# Reading a Nanobody Interface Through Single Mutations

## The starting design and how it sits

The target is an MmcQ/YjbR family DNA-binding protein from Corynebacterium. The binder is a nanobody, a single antibody domain that touches its target mainly through three loops, CDR1, CDR2 and CDR3. Residues are numbered sequentially along each chain as shown.

Target sequence: MMDGSGIYAVARQRAGEMLGSQAQRPFGPDWEVFKVCGKVFLLLTAVTGQEQMIVKADPEDGQALRQQYPFIVPGYHMNKKHWVSVYPHGELQQQLIEELVTDSYRLVVEKLPRAQRPIYPEVLR

Starting nanobody sequence: DVQLVESGGGLVQPGGSLRLSCAASESFPIIIRMAWYRQGPGEQRELVAVIFSGNFTFYADSVKGRFTISRDNAKNMVYLLMSNLRPEDTAVYYCNRGSTGPWGQGTQVTVSS

Structure prediction before any mutation:
């Protein structure tokens, strides 16, 4: 049972655990954005009328996730091919939020030049 | 670089089952996301199943309810249990971390009556 405040709490906690993660509000008070090395991997907003988190996903993963879960839709205000939005829903589990945030971070970090990547002995222990 | 080696393919009748394995050539310090993909004759490679590090899983619609992805992190293994196989599941199956290469040789699955 995951409501909007629950999504934010879980997403913030997991994003804060990611090495080099920084929270910012570059688009004003309605958007909370998490970045690694200047690149966004998580956005939190309620401008659509309900709380949501927005994360990067492999395009085929995003398609499969949207087909499997009614509370996952194309990313609001972001490239729809690479981003998904997750809304509060009774079937949304904490573990799914955590895994999606972590995978978005991985996708962003993997595109950084190797010399710029945060050094993790083990990212997901 | 760590190599991923697929195995367990074969010839099977419709309705049959197979279990595919994906072995790392050496230990990974981190296994974040693993996935199975397949490429049928004359087709583009497509996603089949994904497993995240915490054992969360999801599937392409075409295989949902019939295939199960799993992993054994201690052995650096990822598995795909395929049940109720159909001729359209005939393909070379690959495991990979992402949707882009490099790809291994894969393992052939042929479903034929």
């Amino acid at each position: 049972m995951m409501d909007g405040s629950g999504i934010y709490a879980v997403a913030r906690q997991r994003a804060g655990e990611m090495l080099g993660s920084q929270a910012q509000r570059p688009f004003g008070p309605d958007w909370e954005v998490f970045k690694v090395c200047g690149k966004v991997f998580l956005l939190l907003t309620a401008v659509t009328g309900q709380e949501q988190m927005i994360v990067k996903a492999d395009p085929e993963d995003g398609q499969a996730l949207r087909q499997q879960y009614p509370f996952i839709v194309p990313g609001y205000h972001m490239n729809k091919k690479h981003w998904v939005s997750v809304y509060p829903h009774g079937e949304l589990q904490q573990q799914l939020i955590e895994e999606l945030v972590t995978d978005s971070y991985r996708l962003v970090v993997e595109k950084l030049p190797r010399a710029q990547r945060p050094i993790y002995p083990e990212v997901l222990r | 670089d760590v190599q991923l080696v697929e195995s367990g393919g074969g010839l099977v009748q419709p309705g049959g089952s197979l279990r595919l394995s994906c072995a790392a050539s050496e230990s990974f310090p981190i296994i974040i996301r693993m996935a199975w993909y397949r490429q049928g004759p004359g087709e583009q490679r497509e996603l089949v199943a994904v497993i995240f590090s915490g054992n969360f899983t999801f599937y392409a619609d075409s295989v949902k309810g019939r295939f199960t992805i799993s992993r054994d992190n201690a052995k650096n293994m990822v598995y795909l249990l395929m049940s109720n196989l159909r001729p359209e599941d005939t393909a070379v199956y690959y495991c990979n971390r992402g949707s882009t290469g490099p790809w291994g040789q894969g393992t052939q699955v042929t479903v034929s009556s």

Every structure and every outcome here is computed; nothing has been measured in the laboratory.

The nanobody sits on a largely helical face of the target. In CDR1, Ile30 rests on the target's Val123, Ile32 lies against Arg106, and Arg33 forms a salt bridge with Asp61 while also sitting near the like-charged Arg106. CDR2 supplies much of the contact. Its Phe52 touches Glu99, Leu100 and Asp103, Ser53 hydrogen-bonds to Glu99, and the backbone of Gly54 hydrogen-bonds to Gln95 and Glu99. Phe56 covers Tyr69 and Leu96, and Phe58 covers Asp61, Ala64 and Leu65. In CDR3, Arg97 pairs with the target's Glu110 but also lies close to Arg106. From the framework, Leu47 contacts Glu60.

Each mutant below carries one mutation and is compared with the parent sequence, the best design so far.

## Mutant 1: Phe56Leu

Phe56Leu, in CDR2, is predicted to be very harmful, so the parent sequence stays. Phe56 lies on the target's Tyr69 and Leu96. Leu56 keeps Leu96 and touches Glu99, but loses Tyr69. Leucine is greasy but has no ring, which probably leaves this patch less well covered.

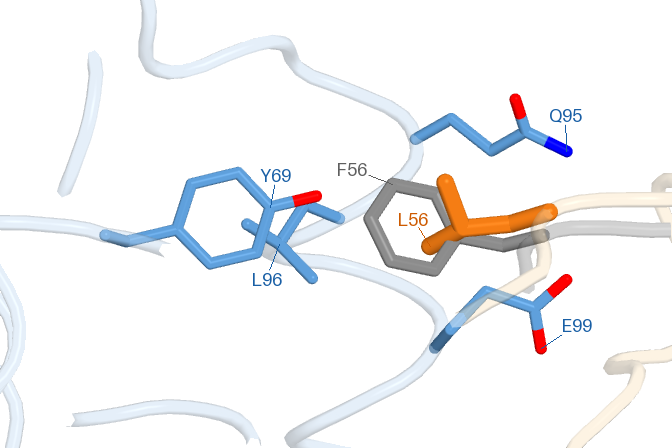
Phe56Leu in close-up, with the old side chain gray, the new one orange and the target's Tyr69, Gln95, Leu96 and Glu99 blue. Only one of the repeated predictions is pictured each time, with dashes for its possible hydrogen bonds; the text counts only contacts that most of the models share.

## Mutant 2: Arg33Tyr

In CDR1, Arg33Tyr falls far behind in the prediction, and the parent sequence is kept. Arg33 holds a salt bridge with the target's Asp61, despite having Arg106 nearby. Tyrosine carries no positive charge to replace that bridge, a likely reason for the loss. The model cannot place Tyr33 reliably.

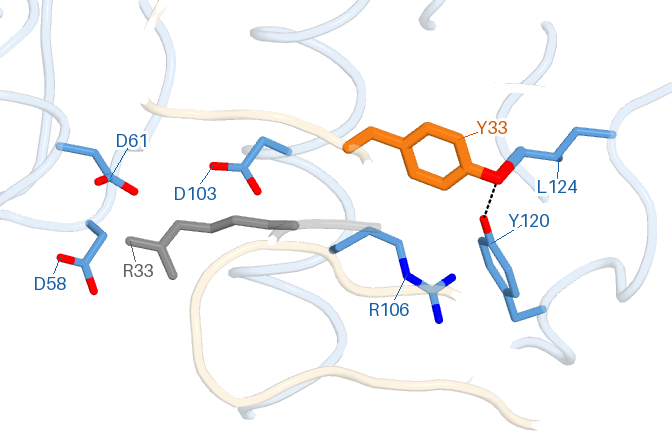
Arg33Tyr, shown with the target's Asp58, Asp61, Asp103, Arg106, Tyr120 and Leu124.

## Mutant 3: Ser99Thr

Ser99Thr, in CDR3, is predicted to be harmful, and the parent sequence does not change. Ser99 only grazes the target's Asp58 and Glu60, and Thr99 grazes Asp58 alone. Elsewhere, the backbone of Gly54 loses its hydrogen bond to Gln95. These small differences do not really explain the result.

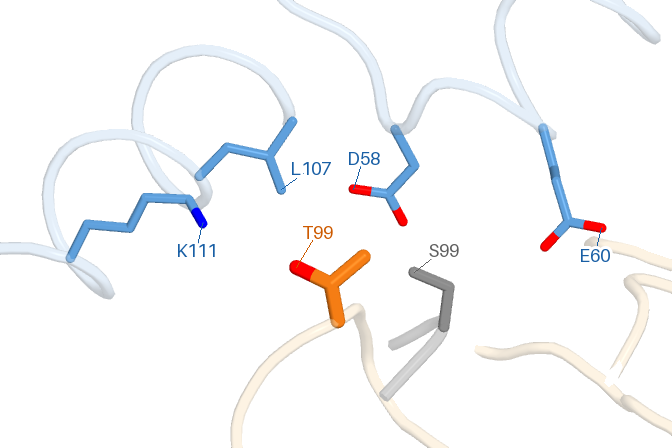
Ser99Thr, shown with the target's Asp58, Glu60, Leu107 and Lys111.

## Mutant 4: Phe56Thr

Back in CDR2, Phe56Thr is predicted to be very harmful; the parent sequence remains in place. Threonine is small and partly polar, so it probably cannot cover the target's Tyr69 and Leu96 as Phe56 does. Its position in the model is not reliable enough to read contacts from.

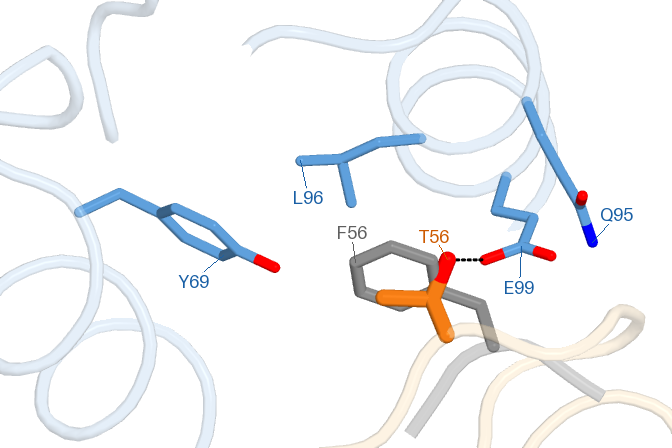
Phe56Thr, shown with the target's Tyr69, Gln95, Leu96 and Glu99.

## Mutant 5: Gly54Val

Gly54Val comes out far behind in the prediction, leaving the parent sequence as it was. Gly54 has no side chain, and its backbone hydrogen-bonds to the target's Gln95 and Glu99. Valine adds bulk at this close point of contact, which may disturb the fit. No dependable placement emerges for Val54.

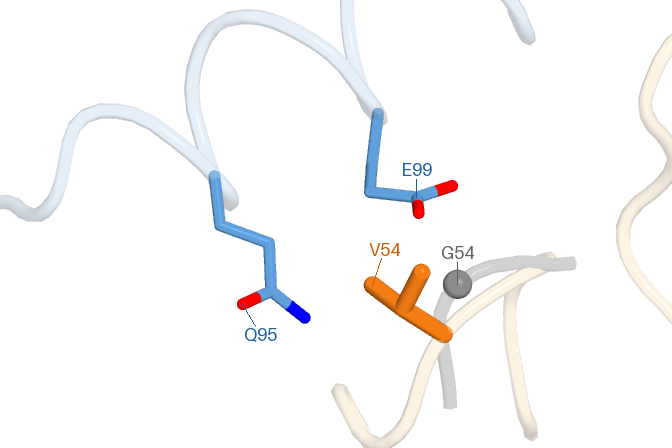
Gly54Val, shown with the target's Gln95 and Glu99.

## Mutant 6: Phe56His

Phe56His is predicted to be very harmful, and the parent sequence is retained. Histidine keeps an aromatic ring, but a smaller and more polar one, probably a poorer match for the target's Tyr69 and Leu96. The model gives no trustworthy position for His56. Beside the leucine and threonine results, this suggests that the site favors a side chain both greasy and aromatic.

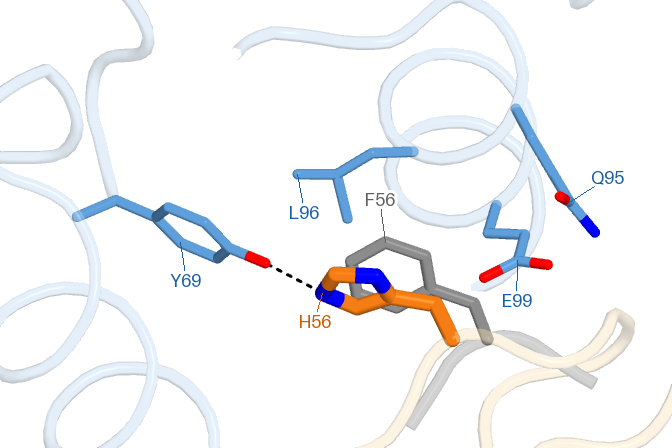
Phe56His, shown with the target's Tyr69, Gln95, Leu96 and Glu99.

## Mutant 7: Arg97Pro

Arg97Pro, in CDR3, is predicted to be helpful and becomes the new parent sequence. Arg97 has a salt bridge with the target's Glu110 but also sits near Arg106, a like charge. Pro97 gives up the bridge and only skims Arg106. Removing the repulsion may be worth more than the lost pairing. In CDR1, Ile32 also gains contact with the target's Thr102.

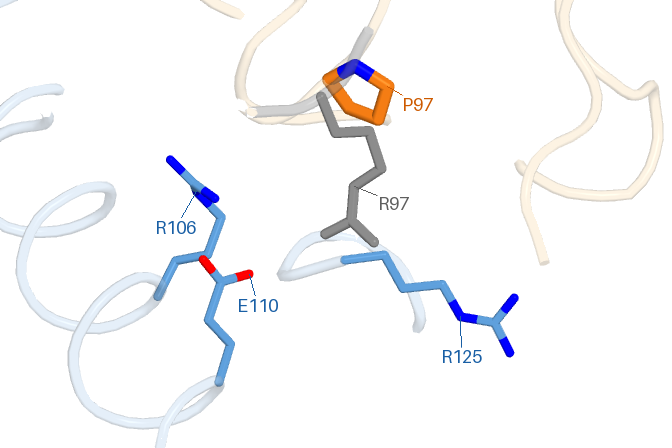
Arg97Pro, shown with the target's Arg106, Glu110 and Arg125.

## Mutant 8: Asn55Ile

With Pro97 in place, the CDR2 mutation Asn55Ile comes out ahead in the prediction and is carried forward. Asn55 has only slight contact with the target's Gln95 and Glu99. Ile55 lies against Gln93, Gln95 and Leu96, and its backbone hydrogen-bonds to Glu99. A larger, greasier side chain plausibly uses this surface better. Neighboring Phe56 also reaches Ala64 and Leu65, although Leu47 loses its backbone hydrogen bond to Glu60.

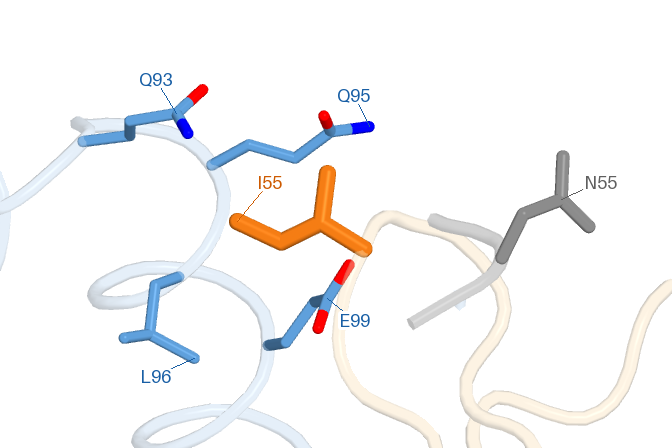
Asn55Ile, with the old binder laid onto the new pose and the target's Gln93, Gln95, Leu96 and Glu99 drawn.

## Mutant 9: Gly98Ala

Gly98Ala, in CDR3, is predicted to be harmless: it ranks about level with the parent sequence, which is kept. Gly98 brushes the target's Arg106, while Ala98 brushes Glu110 instead. The added methyl group is small and the contact is slight either way, which fits a neutral result.

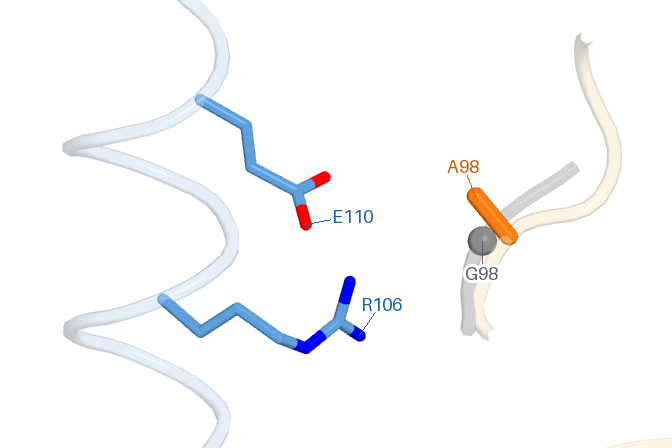
Gly98Ala, shown with the target's Arg106 and Glu110.

## Mutant 10: Pro97Arg

Pro97Arg restores the original CDR3 residue, now beside Ile55, and is predicted to be very harmful. The parent sequence keeps Pro97. Arg97 again sits near the target's Arg106, but this time without a salt bridge to Glu110, so uncompensated repulsion is a reasonable inference. The whole pose also shifts, and Ile55 loses Gln93 and Leu96.

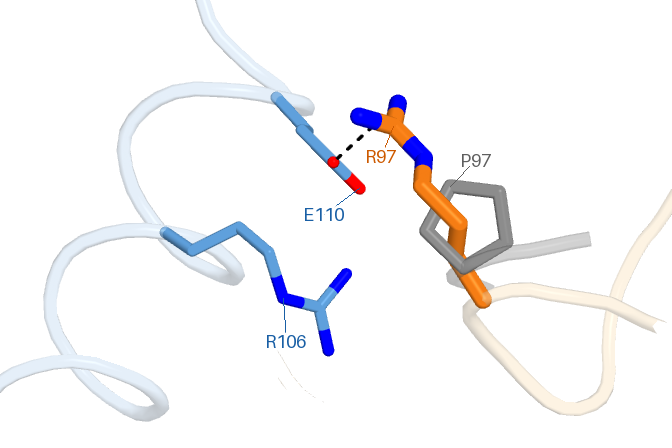
Pro97Arg, shown with the target's Arg106 and Glu110.

## Mutant 11: Ile32Asn

In CDR1, Ile32Asn is predicted to be helpful and enters the parent sequence. Ile32 rests on the target's Glu99 and Thr102. Asn32 keeps both, adds Arg125, and its side chain hydrogen-bonds to the backbone of Glu99. A further hydrogen bond joins its own backbone to that of Leu124. The polar side chain probably suits these surroundings because it can hydrogen-bond where isoleucine cannot.

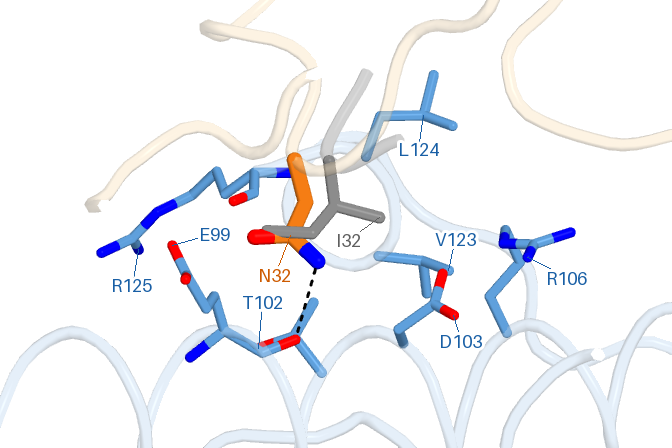
Ile32Asn, shown with the target's Glu99, Thr102, Asp103, Arg106, Val123, Leu124 and Arg125.

## Mutant 12: Asn32His

Asn32His comes out behind in the prediction, so Asn32 stays in the parent sequence. His32 still hydrogen-bonds to the backbone of the target's Glu99 and touches Thr102, but it exchanges Arg125 for Asp103 and loses the backbone link to Leu124. Histidine is polar too, so polarity alone does not settle this position; its larger ring may fit less well. Ile55 also loses contact with Gln93 and Leu96.

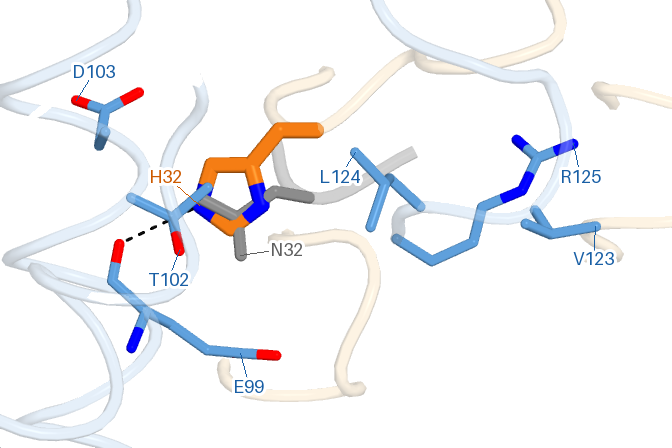
Asn32His, shown with the target's Glu99, Thr102, Asp103, Val123, Leu124 and Arg125.

## Mutant 13: Ile30Asn

Ile30Asn, also in CDR1, is predicted to be very harmful, and the parent sequence holds. In the current parent, Ile30 and the target's Arg125 share a backbone-to-backbone hydrogen bond. Asn30 has no lasting contact with the target, and the pose shifts. Swapping a greasy side chain for a polar one may weaken this edge of the interface, though the contacts do not isolate the cause.

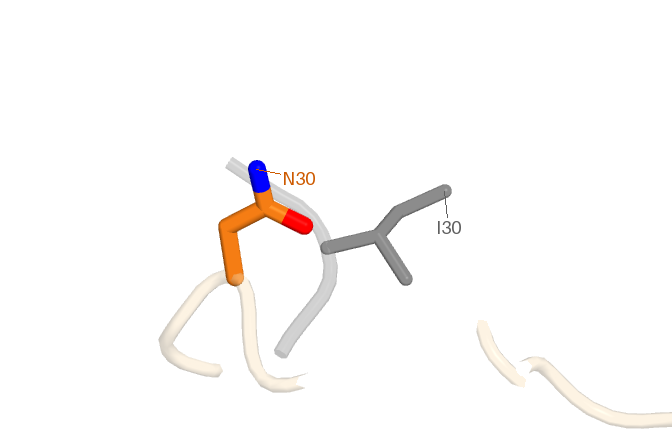
Ile30Asn, with no target residue close enough to be drawn.

## Mutant 14: Ser53Thr

Ser53Thr, in CDR2, makes almost no difference in the prediction, so the parent sequence is unchanged. Ser53 lightly touches the target's Glu99 and Arg125, whereas Thr53 hydrogen-bonds to Glu99. Both side chains carry a hydroxyl group, in keeping with the similar ranking. The new bond is offset by losses elsewhere, including contact between Asn32 and Glu99.

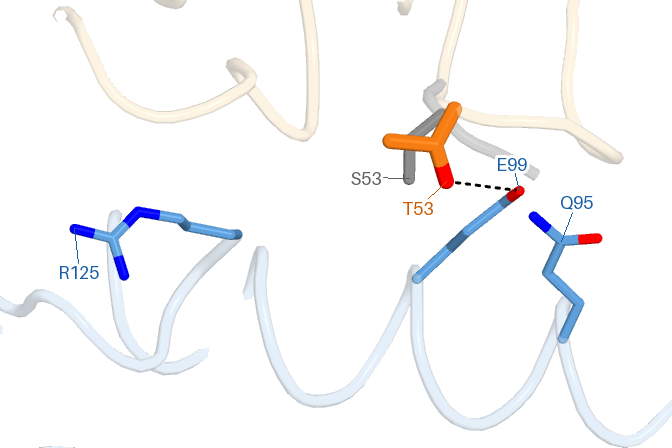
Ser53Thr, shown with the target's Gln95, Glu99 and Arg125.

## Mutant 15: Phe56Leu

Phe56Leu returns in the improved background and is again predicted to be very harmful; Phe56 stays. Here Phe56 covers the target's Ala64, Leu65, Gln68 and Tyr69, and its backbone hydrogen-bonds to Glu99. Leu56 retains only Tyr69. As before, losing the broad aromatic ring is the likely problem. The pose shifts as well, and the backbone of Thr57 loses its hydrogen bond to Gln68.

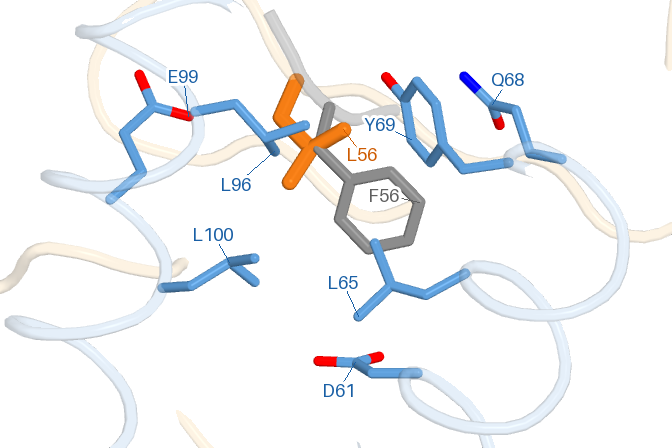
Phe56Leu in the later parent, shown with the target's Asp61, Leu65, Gln68, Tyr69, Leu96, Glu99 and Leu100.

## Mutant 16: Ile55Asn

Ile55Asn undoes the earlier CDR2 mutation and is predicted to be harmful, so Ile55 remains. Ile55 lies on the target's Gln93, Gln95 and Leu96, but Asn55 has no stable contact there, probably because it is too polar to replace that greasy packing. The pose moves, and Arg33 loses a salt bridge with Asp58.

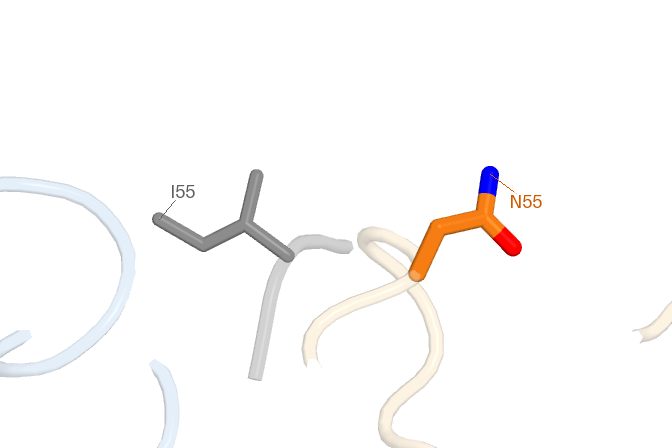
Ile55Asn, with the old binder laid onto the new pose and no target residue close enough to be drawn.

## Mutant 17: Ile55Leu

Ile55Leu comes out behind in the prediction, and the parent sequence is kept. Leu55 touches the target's Gln95 but loses Gln93, Leu96 and the backbone hydrogen bond to Glu99. Leucine is just as greasy as isoleucine, so side-chain shape may matter here. The pose also shifts, and Asn32 loses its contacts with Glu99.

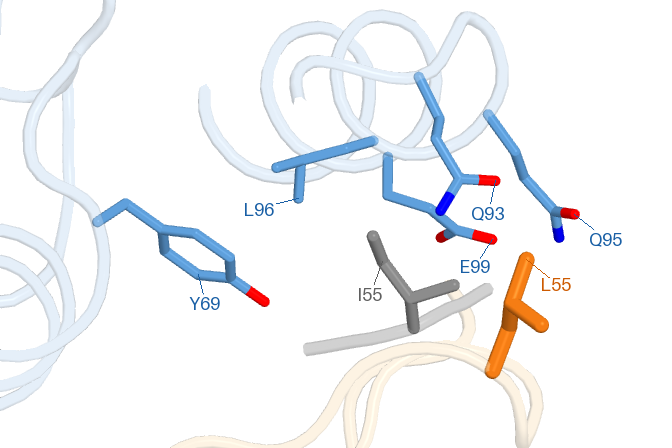
Ile55Leu, shown with the target's Tyr69, Gln93, Gln95, Leu96 and Glu99.

## Mutant 18: Phe58Tyr

Phe58Tyr, in CDR2, is predicted to be harmless, ranking about equal to the parent sequence, which stands. Tyr58 keeps the contacts with the target's Glu60, Asp61 and Ala64 and adds hydrogen bonds to Asp61, including one to its backbone. Tyrosine preserves the aromatic ring, which fits the level result, but the extra bonds bring no clear predicted gain.

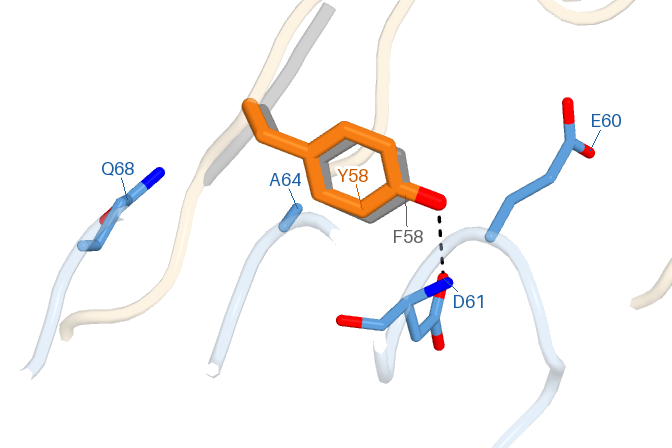
Phe58Tyr, shown with the target's Glu60, Asp61, Ala64 and Gln68.

## The final design

The best design is the parent sequence that emerges from Ile32Asn. It carries Arg97Pro, Asn55Ile and Ile32Asn, and is predicted to be far better than the starting nanobody.

Final nanobody sequence: DVQLVESGGGLVQPGGSLRLSCAASESFPIINRMAWYRQGPGEQRELVAVIFSGIFTFYADSVKGRFTISRDNAKNMVYLLMSNLRPEDTAVYYCNPGSTGPWGQGTQVTVSS

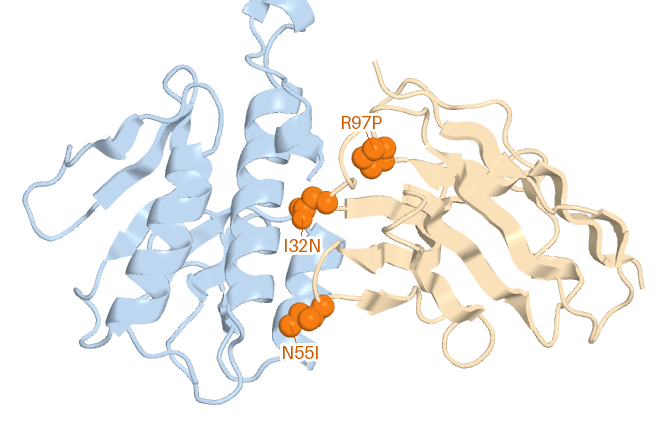
The whole final complex, with the target pale blue, the binder pale orange and the side chains that differ from the start as orange spheres.

## What this target wants from a binder

The predictions favor a CDR2 loop that is greasy at its tip. Position 56 wants phenylalanine: leucine, threonine and histidine all fall far behind. Position 55 favors isoleucine over asparagine and leucine, so greasiness helps but does not seem sufficient. Position 54 is best left as glycine, judging by the one bulkier residue tried. Position 58 accepts phenylalanine or tyrosine, and position 53 accepts serine or threonine.

In CDR1, position 33 favors arginine, which in the final model pairs with the target's Asp58 and Asp61, although tyrosine is the only alternative tested. Position 32 favors asparagine, which ranks ahead of both isoleucine and histidine. Position 30 favors isoleucine over asparagine.

In CDR3, the predictions favor keeping arginine away from the target's Arg106: proline wins at position 97 in both backgrounds. Position 98 tolerates glycine or alanine. Position 99 favors serine over threonine, for reasons the contacts leave unclear.

The broader lesson is to match each side chain to its immediate surroundings: greasy and aromatic over the patch around Tyr69 and Leu96, positive beside Asp58 and Asp61, and a compact polar group near the backbone of Glu99. Whether the final nanobody really binds remains unknown.